# Mutations in a nanobody against a DUF6906 family protein

The target was a DUF6906 family protein from Bacillaceae.

Target sequence: MTARTIRLKHLNKNGRPVGYFGFFNNMKHLKEIFERHGIDQHTLVQPVLIEGVEISSDRIQDMFSQLNKIIVPKREESGPVKHGKVPTKKQKEAMQKAGLDPKNWLVVKNLTGELHLVNRETPSKKRVVPA

Starting nanobody, numbered sequentially along the chain: QVQLQESGGGLVQAGGSLRLSCAASGITSSETLSAWYRQTPGKQRERIAIIGSGEPPFYVDSVKGRFTISRDDAKNTMYLQMNSLIPEDTAVYYCNLIKFDYLRENNFWGRGTQVTVSS

Modelled complex:
Amino acid sequence: MTARTIRLKHLNKNGRPVGYFGFFNNMKHLKEIFERHGIDQHTLVQPVLIEGVEISSDRIQDMFSQLNKIIVPKREESGPVKHGKVPTKKQKEAMQKAGLDPKNWLVVKNLTGELHLVNRETPSKKRVVPA
Amino acid sequence: QVQLQESGGGLVQAGGSLRLSCAASGITSSETLSAWYRQTPGKQRERIAIIGSGEPPFYVDSVKGRFTISRDDAKNTMYLQMNSLIPEDTAVYYCNLIKFDYLRENNFWGRGTQVTVSS
């Protein structure tokens, strides 16, 4: 399994182009990213670069054809966070040390030395803090 | 202008641990993707871990569960914690920061640090 970088622009809810630069592990992961950011065939602004290489309009269409076959819970339909948990007292303390308000964040993963967090009201906002 | 300085490499016995550090200057790491690569002689450089963009870190299968990538954006420093090392981990390790401006991807690389795992 490997990850690939992706860079694009898309129209936000105000109709303004904004950039996204990240990575995806597989097409399901890419679908999740696109759902969180409101990226679809109507909001996407070309060019799209994968591993730093611009992909053609035909390959972008193929990408959306594949993505449209994948079903993921939508952010609004799944509630604020589908897998997040209310932080424990220790986890709240770690968030406070990192300058975050624990009331606004849910824990998605608790790994050795790291907490992976998602914002309750804006699930596309994610943070990793030391634990 | 942008400089990456790696540290923490060296010789270690199998089963041991090392922590690699990559200090960045001239760039703010919080707006970049950060990765570790490794390369053995005769093979292409392999991306083994990547972090950024608010996604969980990714690891290739050969290091998953043993290596941990992390980033301290306040110190502009990326780390690779390497536990349960085996001789197959012997390689030159490179840190990589990727910053994207409008039409160009800018890759920044460290010089590499040798990690040697003896049996």

All structures here were computed rather than measured, so every effect on binding is a prediction.

## E31M, S53R and E55Q

Set against the starting design, the E31M/S53R/E55Q mutant was predicted to bind far worse and could not be placed reliably on the target. Binder Glu55, in CDR2, had lain against target Phe23, His29 and Ile33, with a hydrogen bond to His29 and a salt bridge to Arg36. Glutamine lacked the charge for that bridge, while arginine may have crowded the target strand that Ser53 had grazed. Binder Glu31 had made no lasting contact. No single mutation could be blamed.

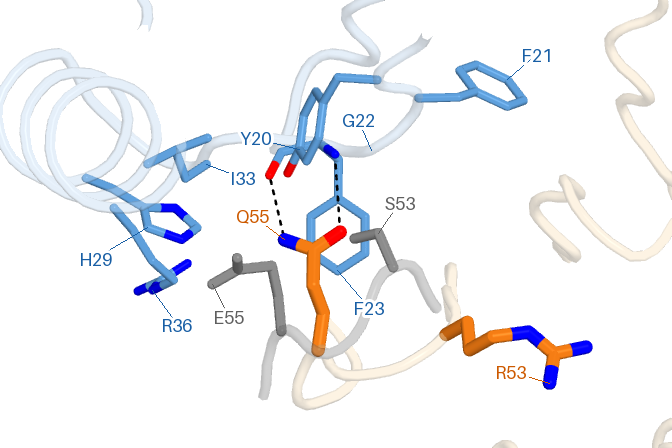
E55Q and S53R near target Tyr20, Phe23, His29 and Arg36, with old side chains in gray, new ones in orange and target residues in blue. These views use one predicted model apiece and draw its polar contacts as dashes; a bond that most other predictions lack is treated as absent in the text.

## E105D

In the model, E105D seemed inconsequential for binding and was not retained. Binder Glu105, in CDR3, had hydrogen-bonded to the backbone of target Gly52, whereas the shorter aspartate only brushed target Gly52 and Arg7. The nanobody shifted, and its Asp101 gained a backbone hydrogen bond to target Arg7, perhaps offsetting the loss.

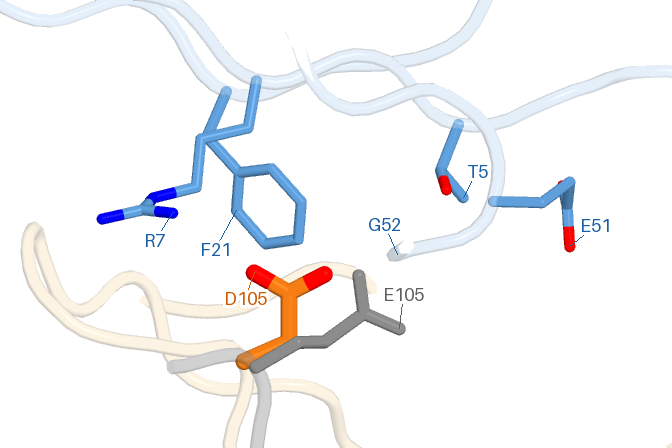
E105D with target Arg7, Glu51 and Gly52.

## L33N, I98T and D101A

When L33N, I98T and D101A were introduced, predicted binding weakened sharply, and no dependable complex emerged. Binder Leu33 had rested on target Thr5, Phe21 and Gly22, and binder Ile98 on the same Phe21 ring. The polar replacements probably suited this surface poorly. Binder Asp101 had lacked a steady partner, but its mutation could not be cleared of a role.

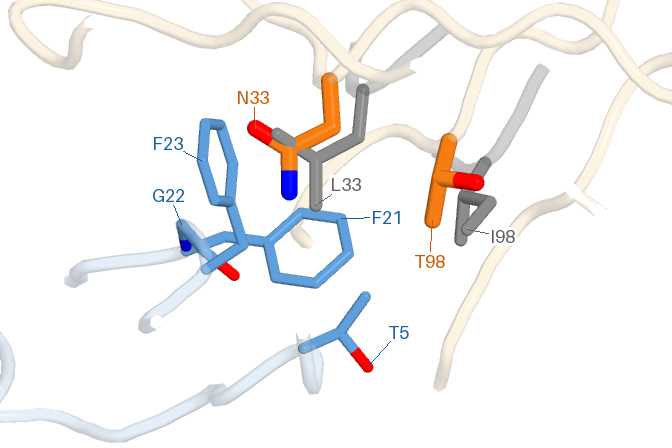
L33N and I98T with target Thr5, Phe21 and Gly22.

## E31M, F100W and E105D

The verdict on the E31M/F100W/E105D mutant was stronger predicted binding, and it became the current lead. Binder Met31 settled against target Gly19 and Phe21, where glutamate had found no stable contact. Binder Phe100 had touched target Arg7, Phe21 and Leu49; the larger tryptophan gave up Leu49 but added Lys9, Gly19 and Tyr20. Binder Asp105 exchanged the hydrogen bond to target Gly52 for a salt bridge with target Arg7.

A flexible thioether and a broad indole plausibly covered the aromatic strand better, and an indole can also lie favorably along basic side chains. E105D alone had been neutral, so the gain apparently required at least one of its companions, though their shares were not resolved.

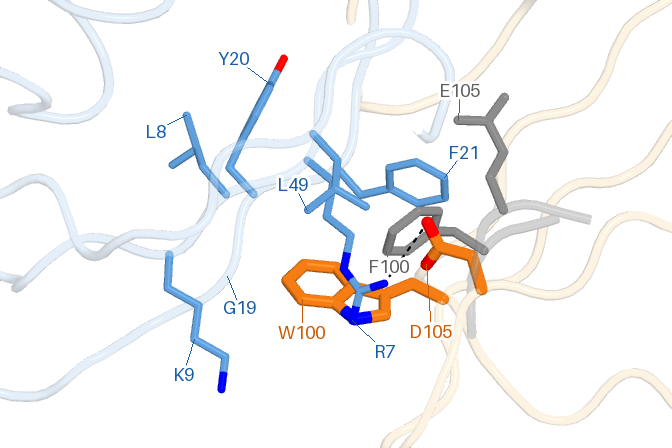
F100W and E105D with target Arg7, Lys9, Gly19, Tyr20, Phe21 and Leu49.

## Y59H

Compared with the current lead, the Y59H mutant was indistinguishable in predicted binding and was set aside. Neither ring at binder position 59 engaged the target steadily. Binder Trp100 lost its contact with target Lys9 at no evident cost.

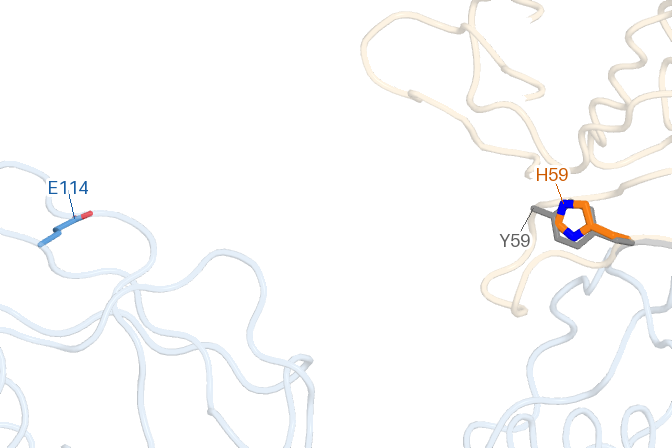
Y59H with target Glu114.

## P57Y

Placed in the current lead, P57Y appeared highly unfavorable to modelled binding, and the nanobody's position became uncertain. Binder Pro57 had only skimmed target Phe23, so lost contact explained little. Proline's restricted backbone may have shaped CDR2, or tyrosine may have been too bulky.

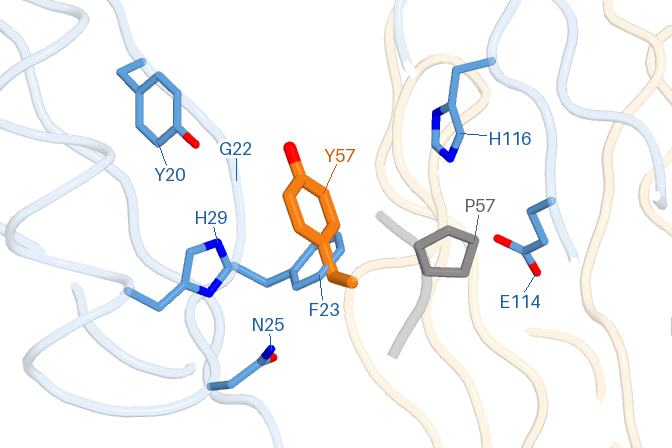
P57Y, overlaid on the current lead's pose, with target Phe23, Asn25 and His29.

## P56R

With P56R introduced, computed binding weakened. Arginine, like the proline before it, made only glancing contact with target Phe23, while binder Phe58 lost its packing against target Met1. Removing proline may have loosened the loop without supplying a useful interaction.

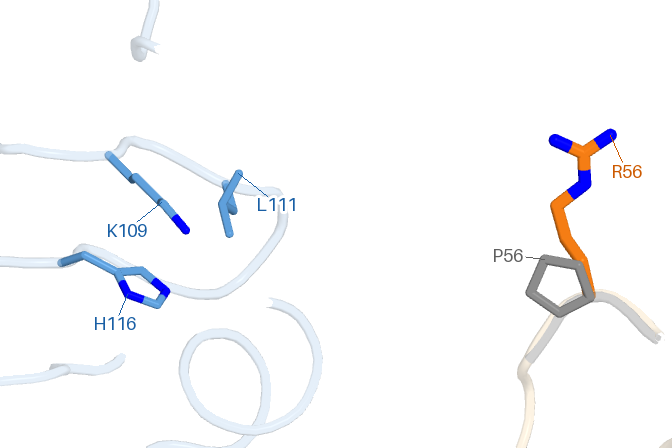
P56R with target Lys109, Leu111 and His116.

## I51L

For I51L, the prediction was much poorer binding. Both isomers at binder position 51 scarcely reached target Phe23, and the contacts did not explain why so conservative a mutation cost so much.

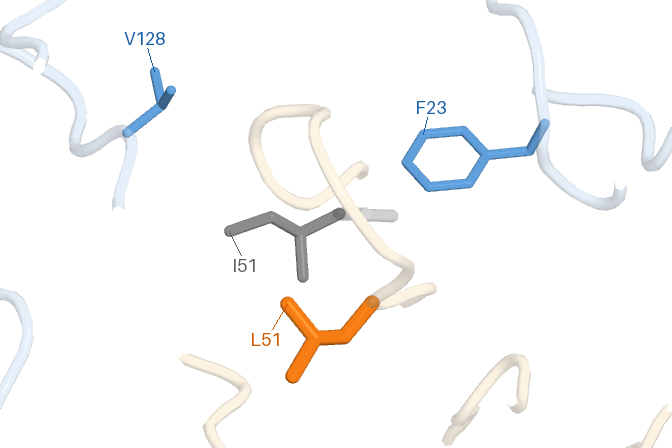
I51L with target Phe23 and Val128.

## P56N

Against the current lead, the P56N mutant was far inferior in predicted binding. Position 56 remained marginal to target Phe23, but neighboring binder Glu55 lost its hydrogen bond to target His29 and its packing with His29 and Ile33, bonding instead to target Tyr20. Together with P56R, this suggested that Pro56 held the surrounding CDR2 residues in place.

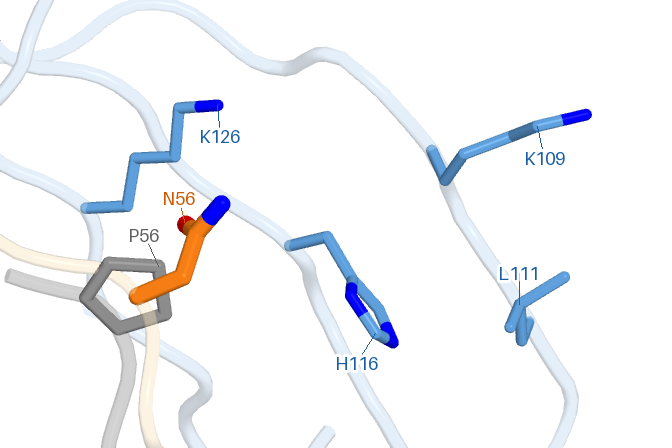
P56N with target Lys109, Leu111, His116 and Lys126.

## E55Q, W100F and N107Y

The combination of E55Q, W100F and N107Y seemed very damaging to predicted binding and gave no trustworthy arrangement of the complex. It removed the charge that paired binder Glu55 with target Arg36 and shrank the ring that had spanned target Arg7, Lys9 and Gly19 through Phe21. Either could have mattered. Binder Asn107 had made no persistent contact, and the effect of tyrosine there was not isolated.

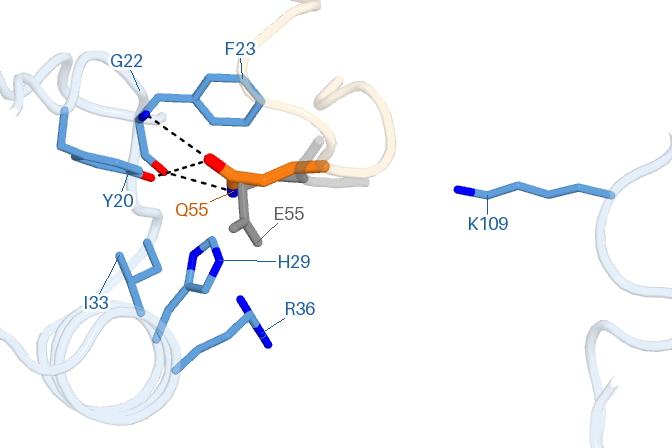
E55Q with target Phe23, His29, Ile33 and Arg36.

## Y59K, D101N and R104Y

Once Y59K, D101N and R104Y were introduced, modelled binding declined. Binder position 59 still had no steady partner, position 101 lost its faint contact with target Arg7, and Tyr104 grazed that residue much as Arg104 had. The nanobody shifted, and its Trp100 no longer lay against target Tyr20, so the cost may have been indirect.

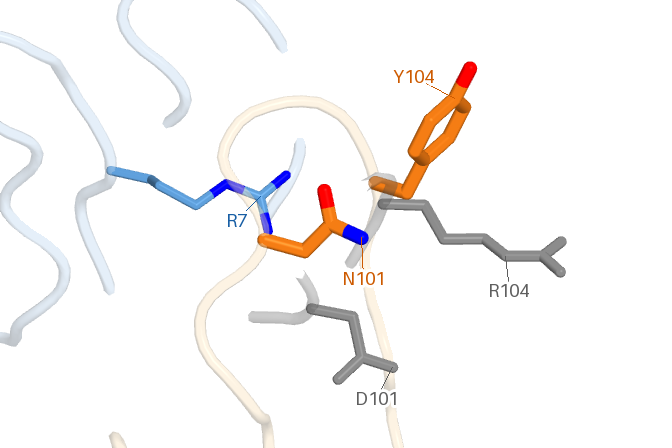
R104Y and D101N with target Arg7.

## L33S

The result for L33S was a large fall in predicted binding, with no well-defined binding mode. Small, polar serine probably could not fill the space that binder Leu33 had occupied against target Thr5, Phe21 and Gly22. This single mutation showed that position 33 mattered in its own right.

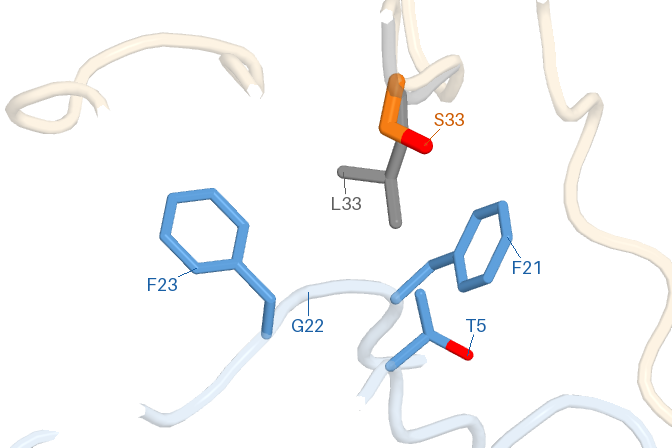
L33S, overlaid on the current lead's pose, with target Thr5, Phe21 and Gly22.

## G52H, E55R and I98E

Beside the current lead, the G52H/E55R/I98E mutant was computed to bind far worse, and its placement was unresolved. In the lead's geometry, binder Arg55 would have faced the like charge of target Arg36, and binder Glu98 would have brought a carboxylate to target Phe21. Histidine added bulk where binder Gly52 had just reached target Phe23. Any of these could have contributed.

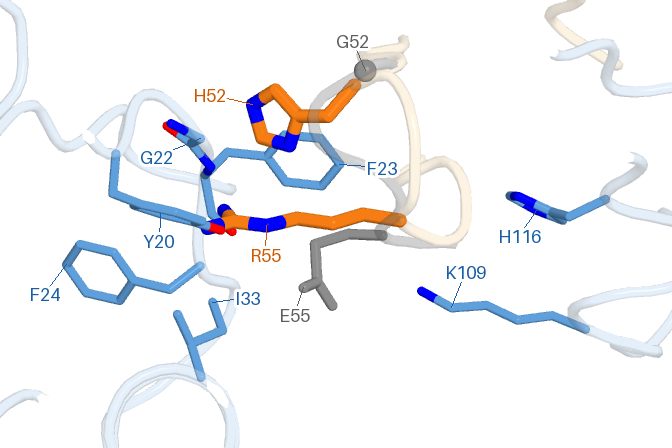
E55R and G52H, overlaid on the current lead's pose, with target Tyr20, Phe23 and Ile33.

## E55F

On its own, E55F appeared strongly unfavorable to predicted binding, leaving no credible docked structure. Phenylalanine offered nonpolar surface for target Phe23 and Ile33, but could replace neither the hydrogen bond to target His29 nor the salt bridge to Arg36. As every mutant lacking binder Glu55 had fared badly, the site probably favored a carboxylate on a slender side chain.

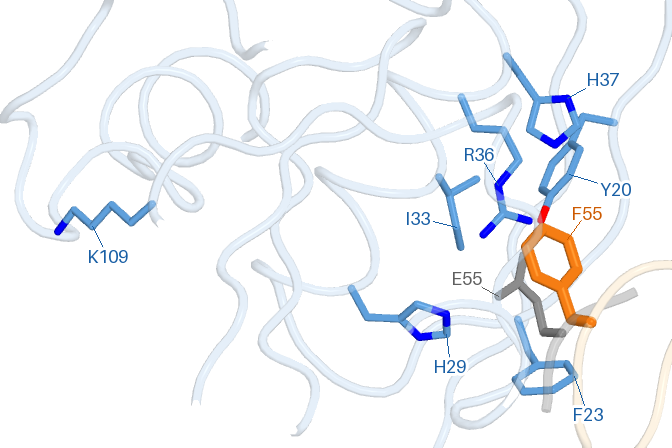
E55F with target Phe23, His29, Ile33 and Arg36.

## F58A

When F58A was introduced, predicted binding improved, and the mutant became the current lead. Binder Phe58 had contacted target Met1, Thr2, Ala3, Phe23 and Asn25. Alanine kept only Phe23, and the nanobody shifted. The lost contacts did not account for a gain, but removing a large ring beside the target's N-terminus may have let the rest of the interface seat better.

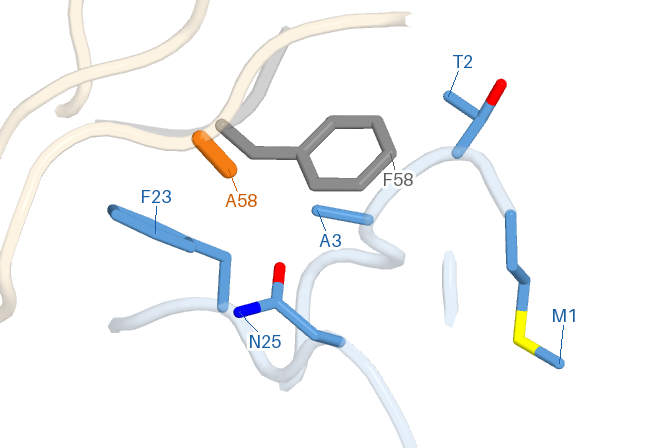
F58A with target Met1, Thr2, Ala3, Phe23 and Asn25.

## S34N

For S34N, the finding was better computed binding, and the mutation was carried forward. Neither serine nor asparagine at binder position 34 made a sustained target contact. An effect within the nanobody, perhaps on neighboring Leu33, was possible, but the contacts gave no explanation.

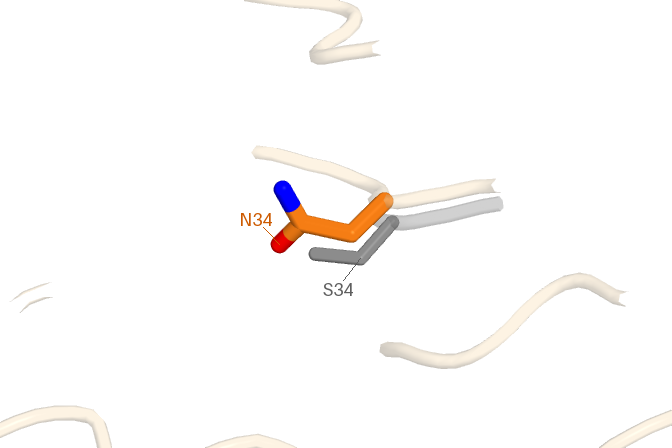
S34N, with no target residue near enough to be drawn.

## T32D, L33E and I51L

Set against the current lead, the T32D/L33E/I51L mutant was much weaker in predicted binding and could not be positioned with confidence. Binder Thr32 had lightly touched target Phe21, and binder Leu33 had packed against it, so burying acids there would probably have been costly. The mutant also carried I51L, which had been very harmful alone, leaving the acids' share uncertain.

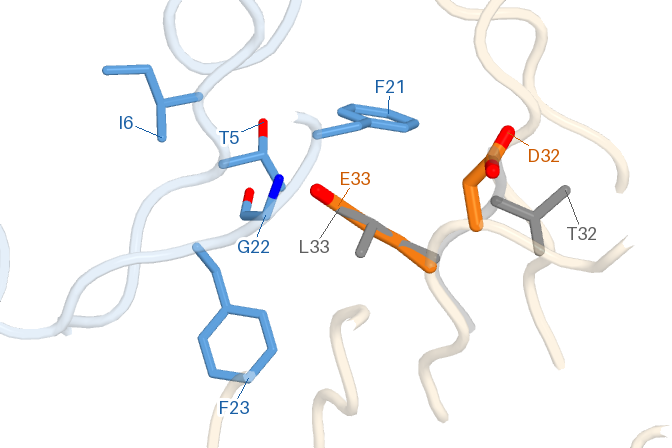
L33E and T32D, overlaid on the current lead's pose, with target Thr5, Phe21 and Gly22.

## L33Y

In the current lead, L33Y seemed severely detrimental to modelled binding, and no reliable complex was obtained. Tyrosine was probably too large and rigid for the space beside target Thr5, Phe21 and Gly22. With the smaller and more polar replacements also disfavored, binder position 33 appeared to depend on both size and aliphatic character.

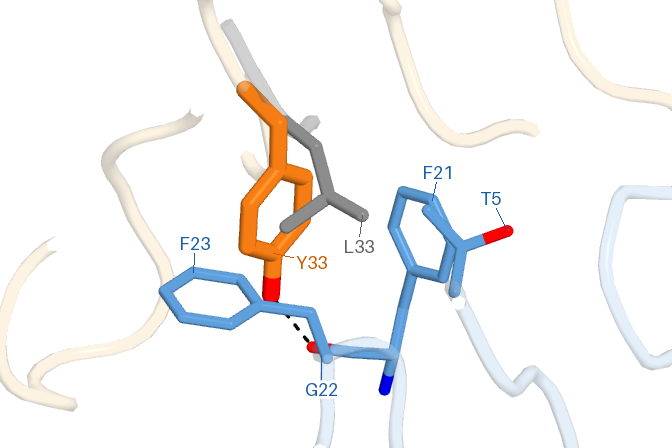
L33Y with target Thr5, Phe21 and Gly22.

## The design with E31M, S34N, F58A, F100W and E105D

The best design carried E31M, S34N, F58A, F100W and E105D. It was predicted to bind far better than the starting nanobody, and its interface was modelled with confidence.

Final sequence: QVQLQESGGGLVQAGGSLRLSCAASGITSSMTLNAWYRQTPGKQRERIAIIGSGEPPAYVDSVKGRFTISRDDAKNTMYLQMNSLIPEDTAVYYCNLIKWDYLRDNNFWGRGTQVTVSS

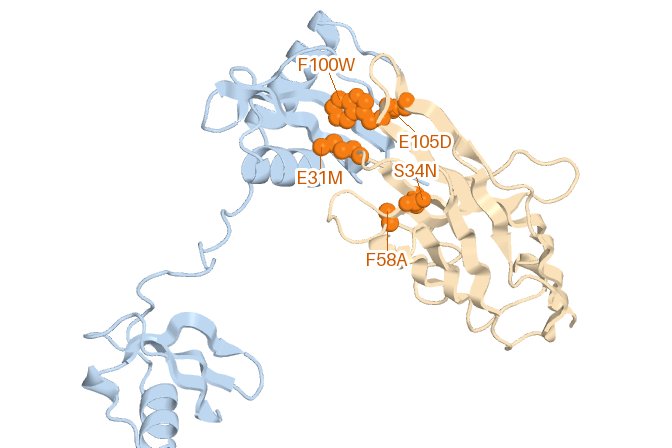
The final complex, with the target in pale blue, the binder in pale orange and the side chains that differ from the start as orange spheres.

## What the target favored

The predictions favored nonpolar cover for the target strand from Gly19 to Phe23. Binder Met31, Leu33, Ile98 and Trp100 gathered around target Phe21, while binder Ile50 and Ala58 met target Phe23. The preferred size depended on the position: a medium aliphatic chain at 33, a small one at 58 and, on the evidence of combined mutations only, methionine at 31 and a broad aromatic ring at 100.

Complementary charges bordered this patch. Binder Glu55 paired with target Arg36 and hydrogen-bonded to His29. Binder Asp105 paired with target Arg7, which also made hydrogen bonds to the backbone of binder Asp101, Tyr102 and Arg104. The nanobody's framework Arg47, never mutated, formed a salt bridge with target Glu51.

The predictions also favored Asn34, Ile51, Pro56 and Pro57 in the binder, although these made little or no direct contact. They argued against polar or oversized residues at 33, loss of the acid at 55, a return to phenylalanine at 58, and replacing Ile51 or the CDR2 prolines merely because they hardly touched the target.